Engineer: A binder here has to cover greasy side chains on helices and loops while accommodating the charged and polar groups among them. The target is an XRE family transcriptional regulator from Streptomyces, and the design is a 76-residue helical minibinder.

Target sequence: MTLMAAQDRSATERSQLRDLVRDRKDVLGLSYDRLAARCVDPETGVQTVKSSWLHRLATGMAVQIPDFPMLRGLAAGLDVPLGRVQDAASAEFFGMDVVWAASGEARALVKSAETLTPTQREQLQKLLESFTRQE

Starting binder: NKKKEKEKLKKLFEERFENLKNFLGGKSELFDEAFEEFKKIIFKAIDEGDSFEKLKKLFSKHGAKLLQAARKENKK

A model of the two together, with the target as the first chain:
Amino acid sequence: MTLMAAQDRSATERSQLRDLVRDRKDVLGLSYDRLAARCVDPETGVQTVKSSWLHRLATGMAVQIPDFPMLRGLAAGLDVPLGRVQDAASAEFFGMDVVWAASGEARALVKSAETLTPTQREQLQKLLESFTRQE
Amino acid sequence: NKKKEKEKLKKLFEERFENLKNFLGGKSELFDEAFEEFKKIIFKAIDEGDSFEKLKKLFSKHGAKLLQAARKENKK
Repeated sequence: MTLMAAQDRSATERSQLRDLVRDRKDVLGLSYDRLAARCVDPETGVQTVKSSWLHRLATGMAVQIPDFPMLRGLAAGLDVPLGRVQDAASAEFFGMDVVWAASGEARALVKSAETLTPTQREQLQKLLESFTRQE
Repeated sequence: NKKKEKEKLKKLFEERFENLKNFLGGKSELFDEAFEEFKKIIFKAIDEGDSFEKLKKLFSKHGAKLLQAARKENKK
């Protein structure tokens, strides 16, 4: 679990949504501008994802965590099911690796401390230790 | 002071909870109530000084159920 996905850190080790975006962009043969223009939330008819956001995501730079309208826009633009975008984004921004059982039940696995970068782990550990140390 | 440091941690998690809620996209009062109960569970664990590993397990268990509930709600 990353504490703040928008923080400017060295290259993140979690890239599930980044990889999905890069792969789908290549398959579709689109520029970032043309991909963004397709990211229209079907519930509102509004474009919810900007080209700059996509470019920063795809190159590993810090981005704002998407809200649900942005996830719907991404699914439309990438031409993939919303659930696939949700799963990739939850893994990347919240450290939740969602596993779907054959029954359709979802389970999320929050990655252990070893899946965070050393810096992220240290920062989170220090915050938690300020409340739990001295026992 | 430990009470002040716990309040700082809770504020950091509050921001993350708001991002998670907006990400999940739940619409109903029942979802809102379930999400608030989830936050209470995590904050209680923080107040009790529970380990980082237990906080992660609680987040995993309850977060996945909220994700699934939100997705079901939004398919209607």

Analyst: Every structure and outcome here comes from computation, with no measurement behind it. In the starting model, F23 on the binder's first helix rests against target L71, A89, S90 and F94, and binder L20 also meets F94. On the third helix, binder R71 reaches target Q86 and D87. Each round is compared with the parent sequence, the best design up to that point.

Engineer: Briefly: R71->L and binding?

Analyst: It is predicted to impair it severely. The arginine lies against target G83 and Q86, hydrogen-bonds to Q86 and forms a salt bridge with D87. With leucine, the model finds no reliable placement for the binder. Leucine can make neither polar bond, which is the likely cause. The parent sequence stays.

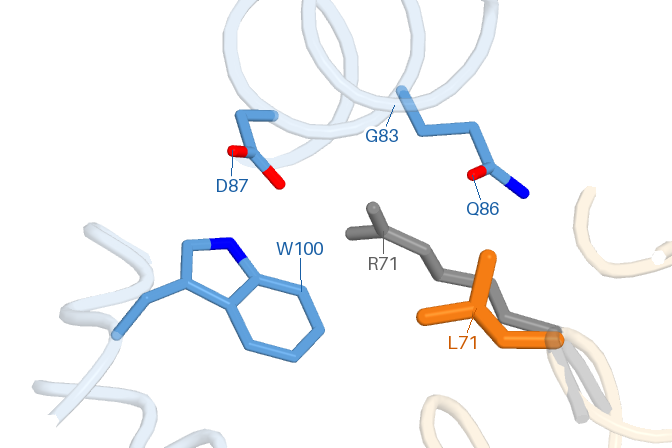
Binder R71->L laid onto the parent's pose, with the old side chain gray, the new one orange, and target G83, Q86, D87 and W100 blue. In every panel, a dashed line is a polar contact in that particular model; only those that persist from model to model count as bonds in the text.

Engineer: Should L24->F with E53->L go into affinity maturation?

Analyst: No; the pair is predicted to undermine binding badly. Binder L24, in the first helix, only grazes target F68, and binder E53, in the third, has no stable partner on the target. The variant's pose is too uncertain to read, and those sparse contacts do not explain the loss or identify the edit responsible.

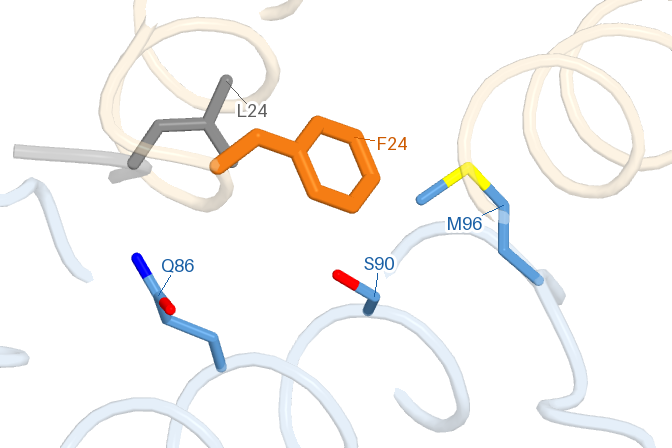
Binder L24->F with target Q86, S90 and M96.

Engineer: Characterise the binding outcome of L30->K with A34->L.

Analyst: Improved binding, as modelled, so both edits enter the parent sequence. Neither second-helix position holds a contact with the target before or after, but the binder shifts and its S60 gains a hydrogen bond to the backbone of target D97. The effect may be indirect, through how the helices settle together, and neither edit can be credited alone.

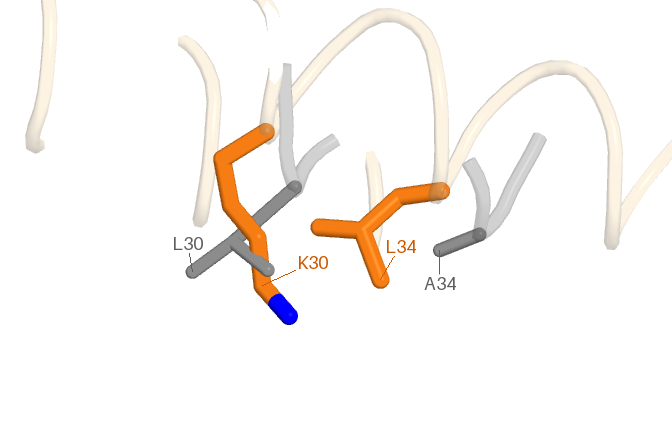
Binder L30->K and A34->L, with no target residue near enough to draw.

Engineer: After E5->I and L12->E, how well does this binder bind?

Analyst: About as well as before, by prediction, so neither is kept. In the first helix, position 5 stays free of the target, while position 12 loses a faint touch on target Q125 and L128. The pose moves and binder S60 loses its bond to target D97, which suggests that bond is dispensable.

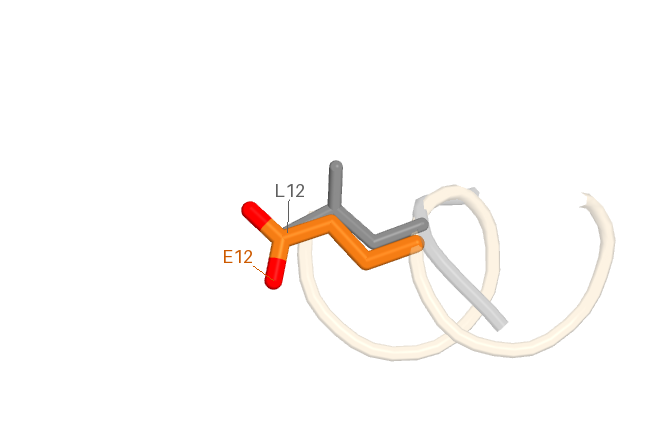
Binder L12->E, with the old binder laid onto the new pose and no target residue within drawing range.

Engineer: Does L20->F undermine what the parent sequence already does well?

Analyst: No, it builds on it: predicted binding improves, and F20 is carried forward. Both side chains sit against target F94 and M96 from the first helix. The larger aromatic ring plausibly covers this hydrophobic loop more fully, although the pose adjusts and binder F23 loses contact with target P66.

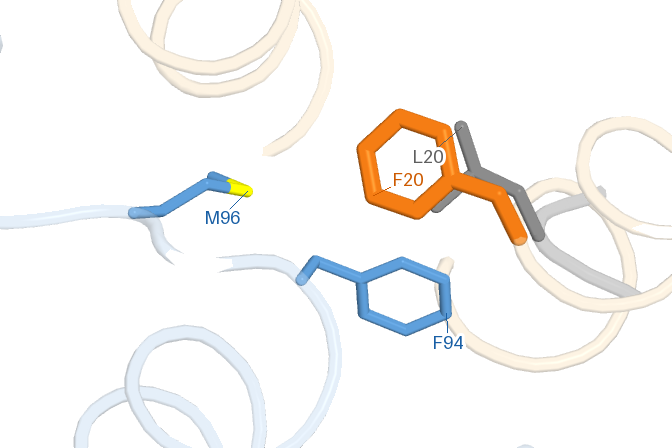
Binder L20->F beside target F94 and M96, with the old binder laid onto the new pose.

Engineer: I only have budget for variants that improve binding. Does R71->N qualify?

Analyst: It doesn't; computed binding falls steeply. Arginine's hydrogen bonds to target Q86 and the G83 backbone disappear, along with the D87 salt bridge. In the shifted pose, binder N71 and L67 lean on target W100. Polarity alone seems insufficient, since asparagine lacks arginine's reach and charge.

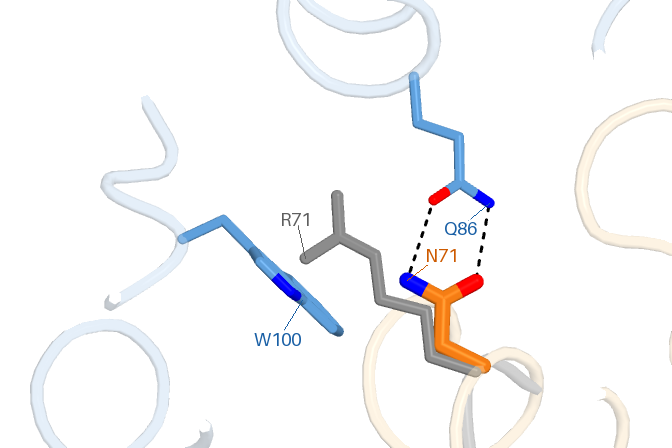
Binder R71->N with target Q86 and W100, the old binder superimposed on the new pose.

Engineer: Briefly: E15->L, G25->R and S60->Q together, and binding?

Analyst: They are expected to impair it greatly, and are dropped. In the parent, first-helix E15 has no lasting target contact, loop residue G25 brushes target F68, and third-helix S60 lies against target M96. The variant cannot be placed reliably. Glutamine might crowd the target's loop, or the binder's loop might need glycine's flexibility, but this round cannot separate those ideas.

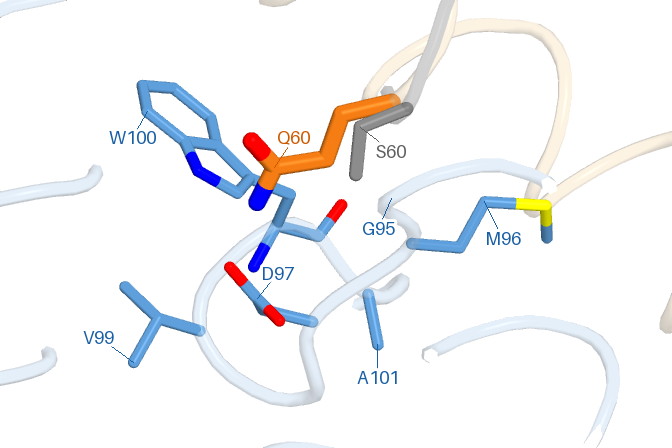
Binder S60->Q laid onto the parent's pose, near target G95, M96, D97 and W100.

Engineer: Should K54->N, K65->I and N74->H go into affinity maturation?

Analyst: Yes; they boost predicted binding, and all three third-helix edits join the parent sequence. Position 54 remains out of contact, and H74 meets target F68 as the asparagine did. Binder K65 had no consistent partner, whereas isoleucine reaches target L109 and L124 as the pose shifts. That hydrophobic contact is a plausible contributor, though no variant isolates it.

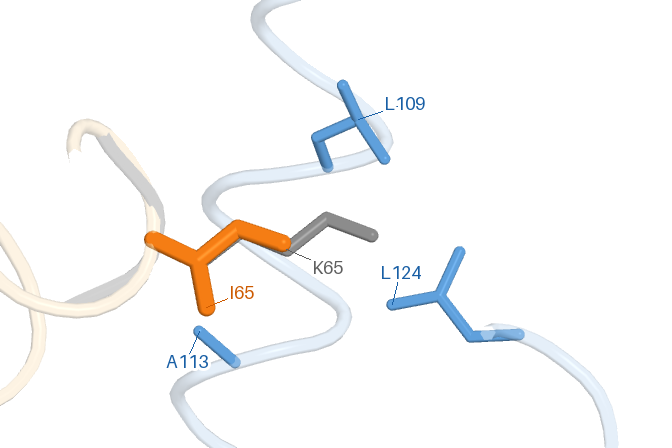
Binder K65->I with target L109, A113 and L124, the old binder laid onto the new pose.

Engineer: Characterise the binding outcome of R71->S with H74->F.

Analyst: Heavily impaired binding in the prediction, so the parent stands. There, binder R71 bonds to target G83, Q86 and D87, and binder H74 touches target F68; the variant has no trustworthy pose. Losing arginine would fit the earlier rounds, which leaves the effect of phenylalanine unknown.

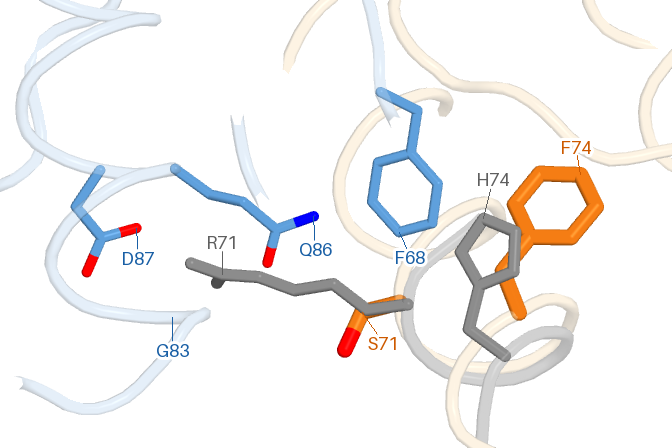
Binder R71->S and H74->F laid onto the parent's pose, with target F68, G83, Q86 and D87.

Engineer: After F23->Y and R71->Y, how well does it bind?

Analyst: Far less well, the model predicts, and neither edit is kept. No dependable arrangement emerges. Binder F23 normally nestles among target L71, A89, S90 and F94, where an added hydroxyl could be costly to bury. But removing the polar bonds of binder R71 could account for the whole loss.

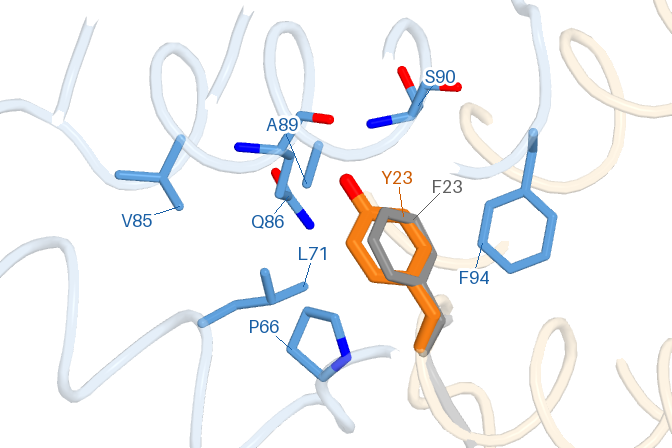
Binder F23->Y laid onto the parent's pose, among target residues including L71, A89, S90 and F94.

Engineer: Do L34->M, D50->A and R71->H undermine what the parent sequence does well?

Analyst: Yes, predicted binding drops sharply, and the set is discarded. Second-helix position 34 and loop position 50 have no firm target contact either way. Histidine still touches target Q86 but makes none of arginine's hydrogen bonds or its salt bridge. That is the likeliest cause, and a new contact between binder L12 and target L3 in the altered pose does not compensate.

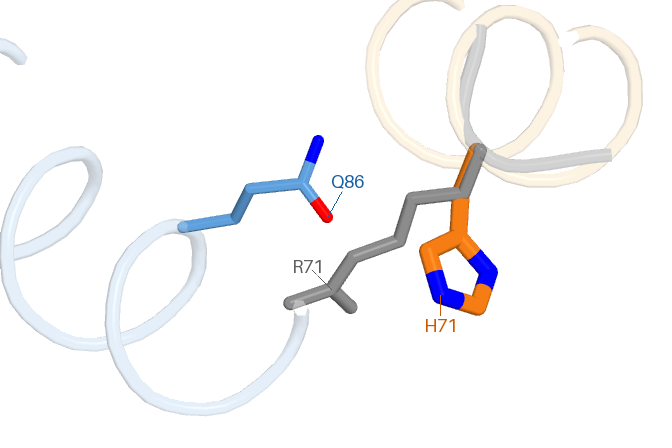
Binder R71->H beside target Q86, with the old binder laid onto the new pose.

Engineer: On a budget reserved for improved binding, does K61->I qualify?

Analyst: It qualifies; modelled binding goes up, and I61 enters the parent sequence. The third-helix lysine only skims target L109, while isoleucine fits against target S112, L116 and L124. A branched hydrocarbon probably suits this leucine-rich surface better than a charge does. The pose also shifts: binder R16 gains a salt bridge with target D8, binder K30 a backbone hydrogen bond to target Q134, and binder L34 a contact with target S130.

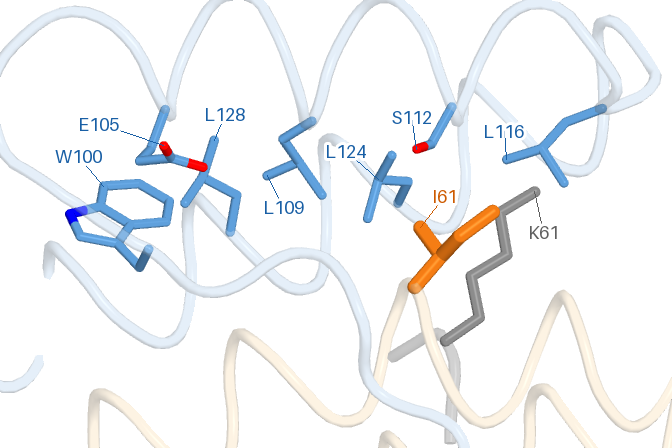
Binder K61->I among target residues including L109, S112, L116 and L124.

Engineer: Briefly: K44->D and binding?

Analyst: No appreciable effect is predicted, so K44 stays. This second-helix lysine lightly touches target T119 and Q123, and aspartate just grazes Q123. Binder S60 gains a bond to the target D97 backbone without evident benefit. The position seems too peripheral for charge reversal to matter.

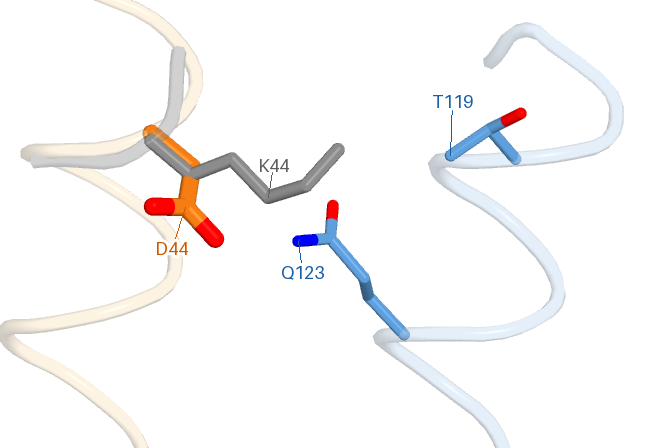
Binder K44->D with target T119 and Q123.

Engineer: Should F13->Q go into affinity maturation?

Analyst: No; it weakens predicted binding. First-helix F13 has no regular target contact. Glutamine picks up target T2, and binder F52 meets target A6, but binder K30 loses its bond to target Q134 and binder L34 leaves target L127 and S130. The phenylalanine may support the binder's own fold and so help position the second helix.

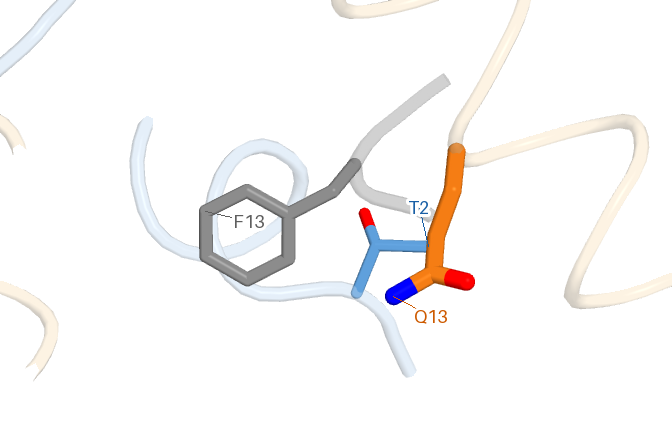
Binder F13->Q beside target T2, with the old binder laid onto the new pose.

Engineer: Characterise the binding outcome of K57->E.

Analyst: Essentially unchanged binding, as computed, and the edit is not kept. Either side chain only brushes target T115 from the third helix. Binder I65 gains contact with target L124, while binder R16 and K30 lose their links to target D8 and Q134. These changes may offset each other or simply matter little.

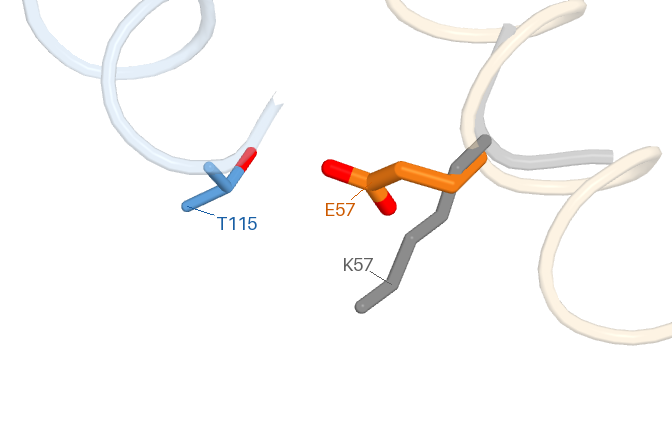
Binder K57->E beside target T115.

Engineer: After D32->N, how well does this binder bind?

Analyst: It is expected to bind about as well as before, so D32 remains. Neither residue engages the target from this second-helix position, which is presumably why removing the charge makes little difference.

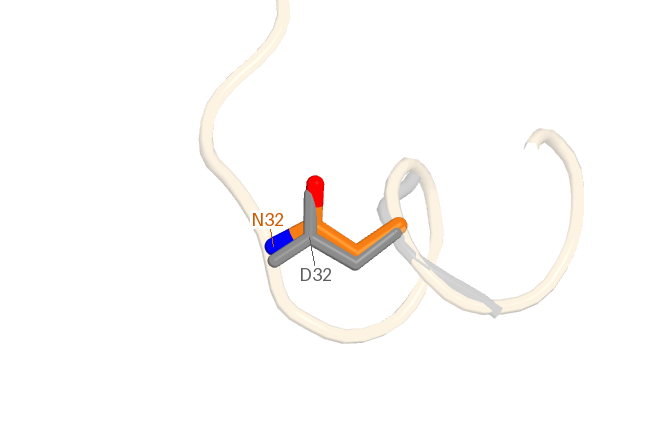
Binder D32->N, with no target residue close enough to show.

Engineer: Do N19->A, L66->M and K76->Q undermine what the parent sequence does well?

Analyst: No, the variant keeps pace in predicted binding, though it is not adopted. First-helix N19 rests on target I65, whereas alanine only skims target I65 and F94. Third-helix position 66 loses a marginal touch on target L127, and the binder's last residue stays unengaged. The salt bridge from binder R16 to target D8 goes too, again without clear cost.

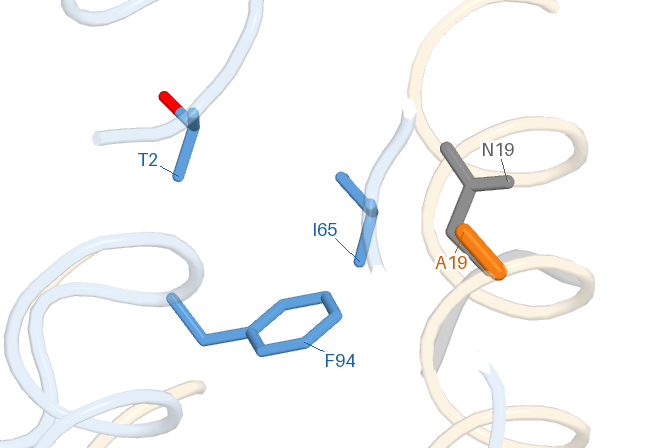
Binder N19->A with target T2, I65 and F94.

Engineer: Which design comes out best overall?

Analyst: The one carrying L20->F, L30->K, A34->L, K54->N, K61->I, K65->I and N74->H. It is predicted to bind far better than the start, with a confidently modelled interface.

Final binder: NKKKEKEKLKKLFEERFENFKNFLGGKSEKFDELFEEFKKIIFKAIDEGDSFENLKKLFSIHGAILLQAARKEHKK

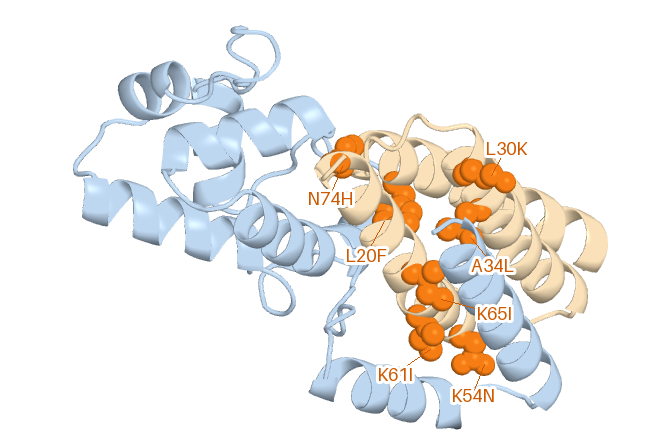
The whole final complex, with the target pale blue, the binder pale orange, and side chains that differ from the start as orange spheres.

Engineer: What does this target want from a binder?

Analyst: The predictions most clearly favor arginine at binder position 71, with the length and charge to engage target G83, Q86 and D87 together. Every variant replacing it fares far worse, including leucine and asparagine as single edits.

They also favor hydrophobic cover on two surfaces. Around target F94, phenylalanine does better than leucine at binder position 20, with binder F23 alongside. On the target's leucine-rich stretch, isoleucine does better than lysine at binder position 61. Binder I65 and L34 end up against target L127 and F131, though each arrives with other edits and its own contribution is unproven.

Charge edits at binder positions 32, 44 and 57 offer little. The predictions argue against trading away R71, leaving lysine at 61, or treating a hydrophobic residue such as binder F13 as spare just because it lacks a target contact.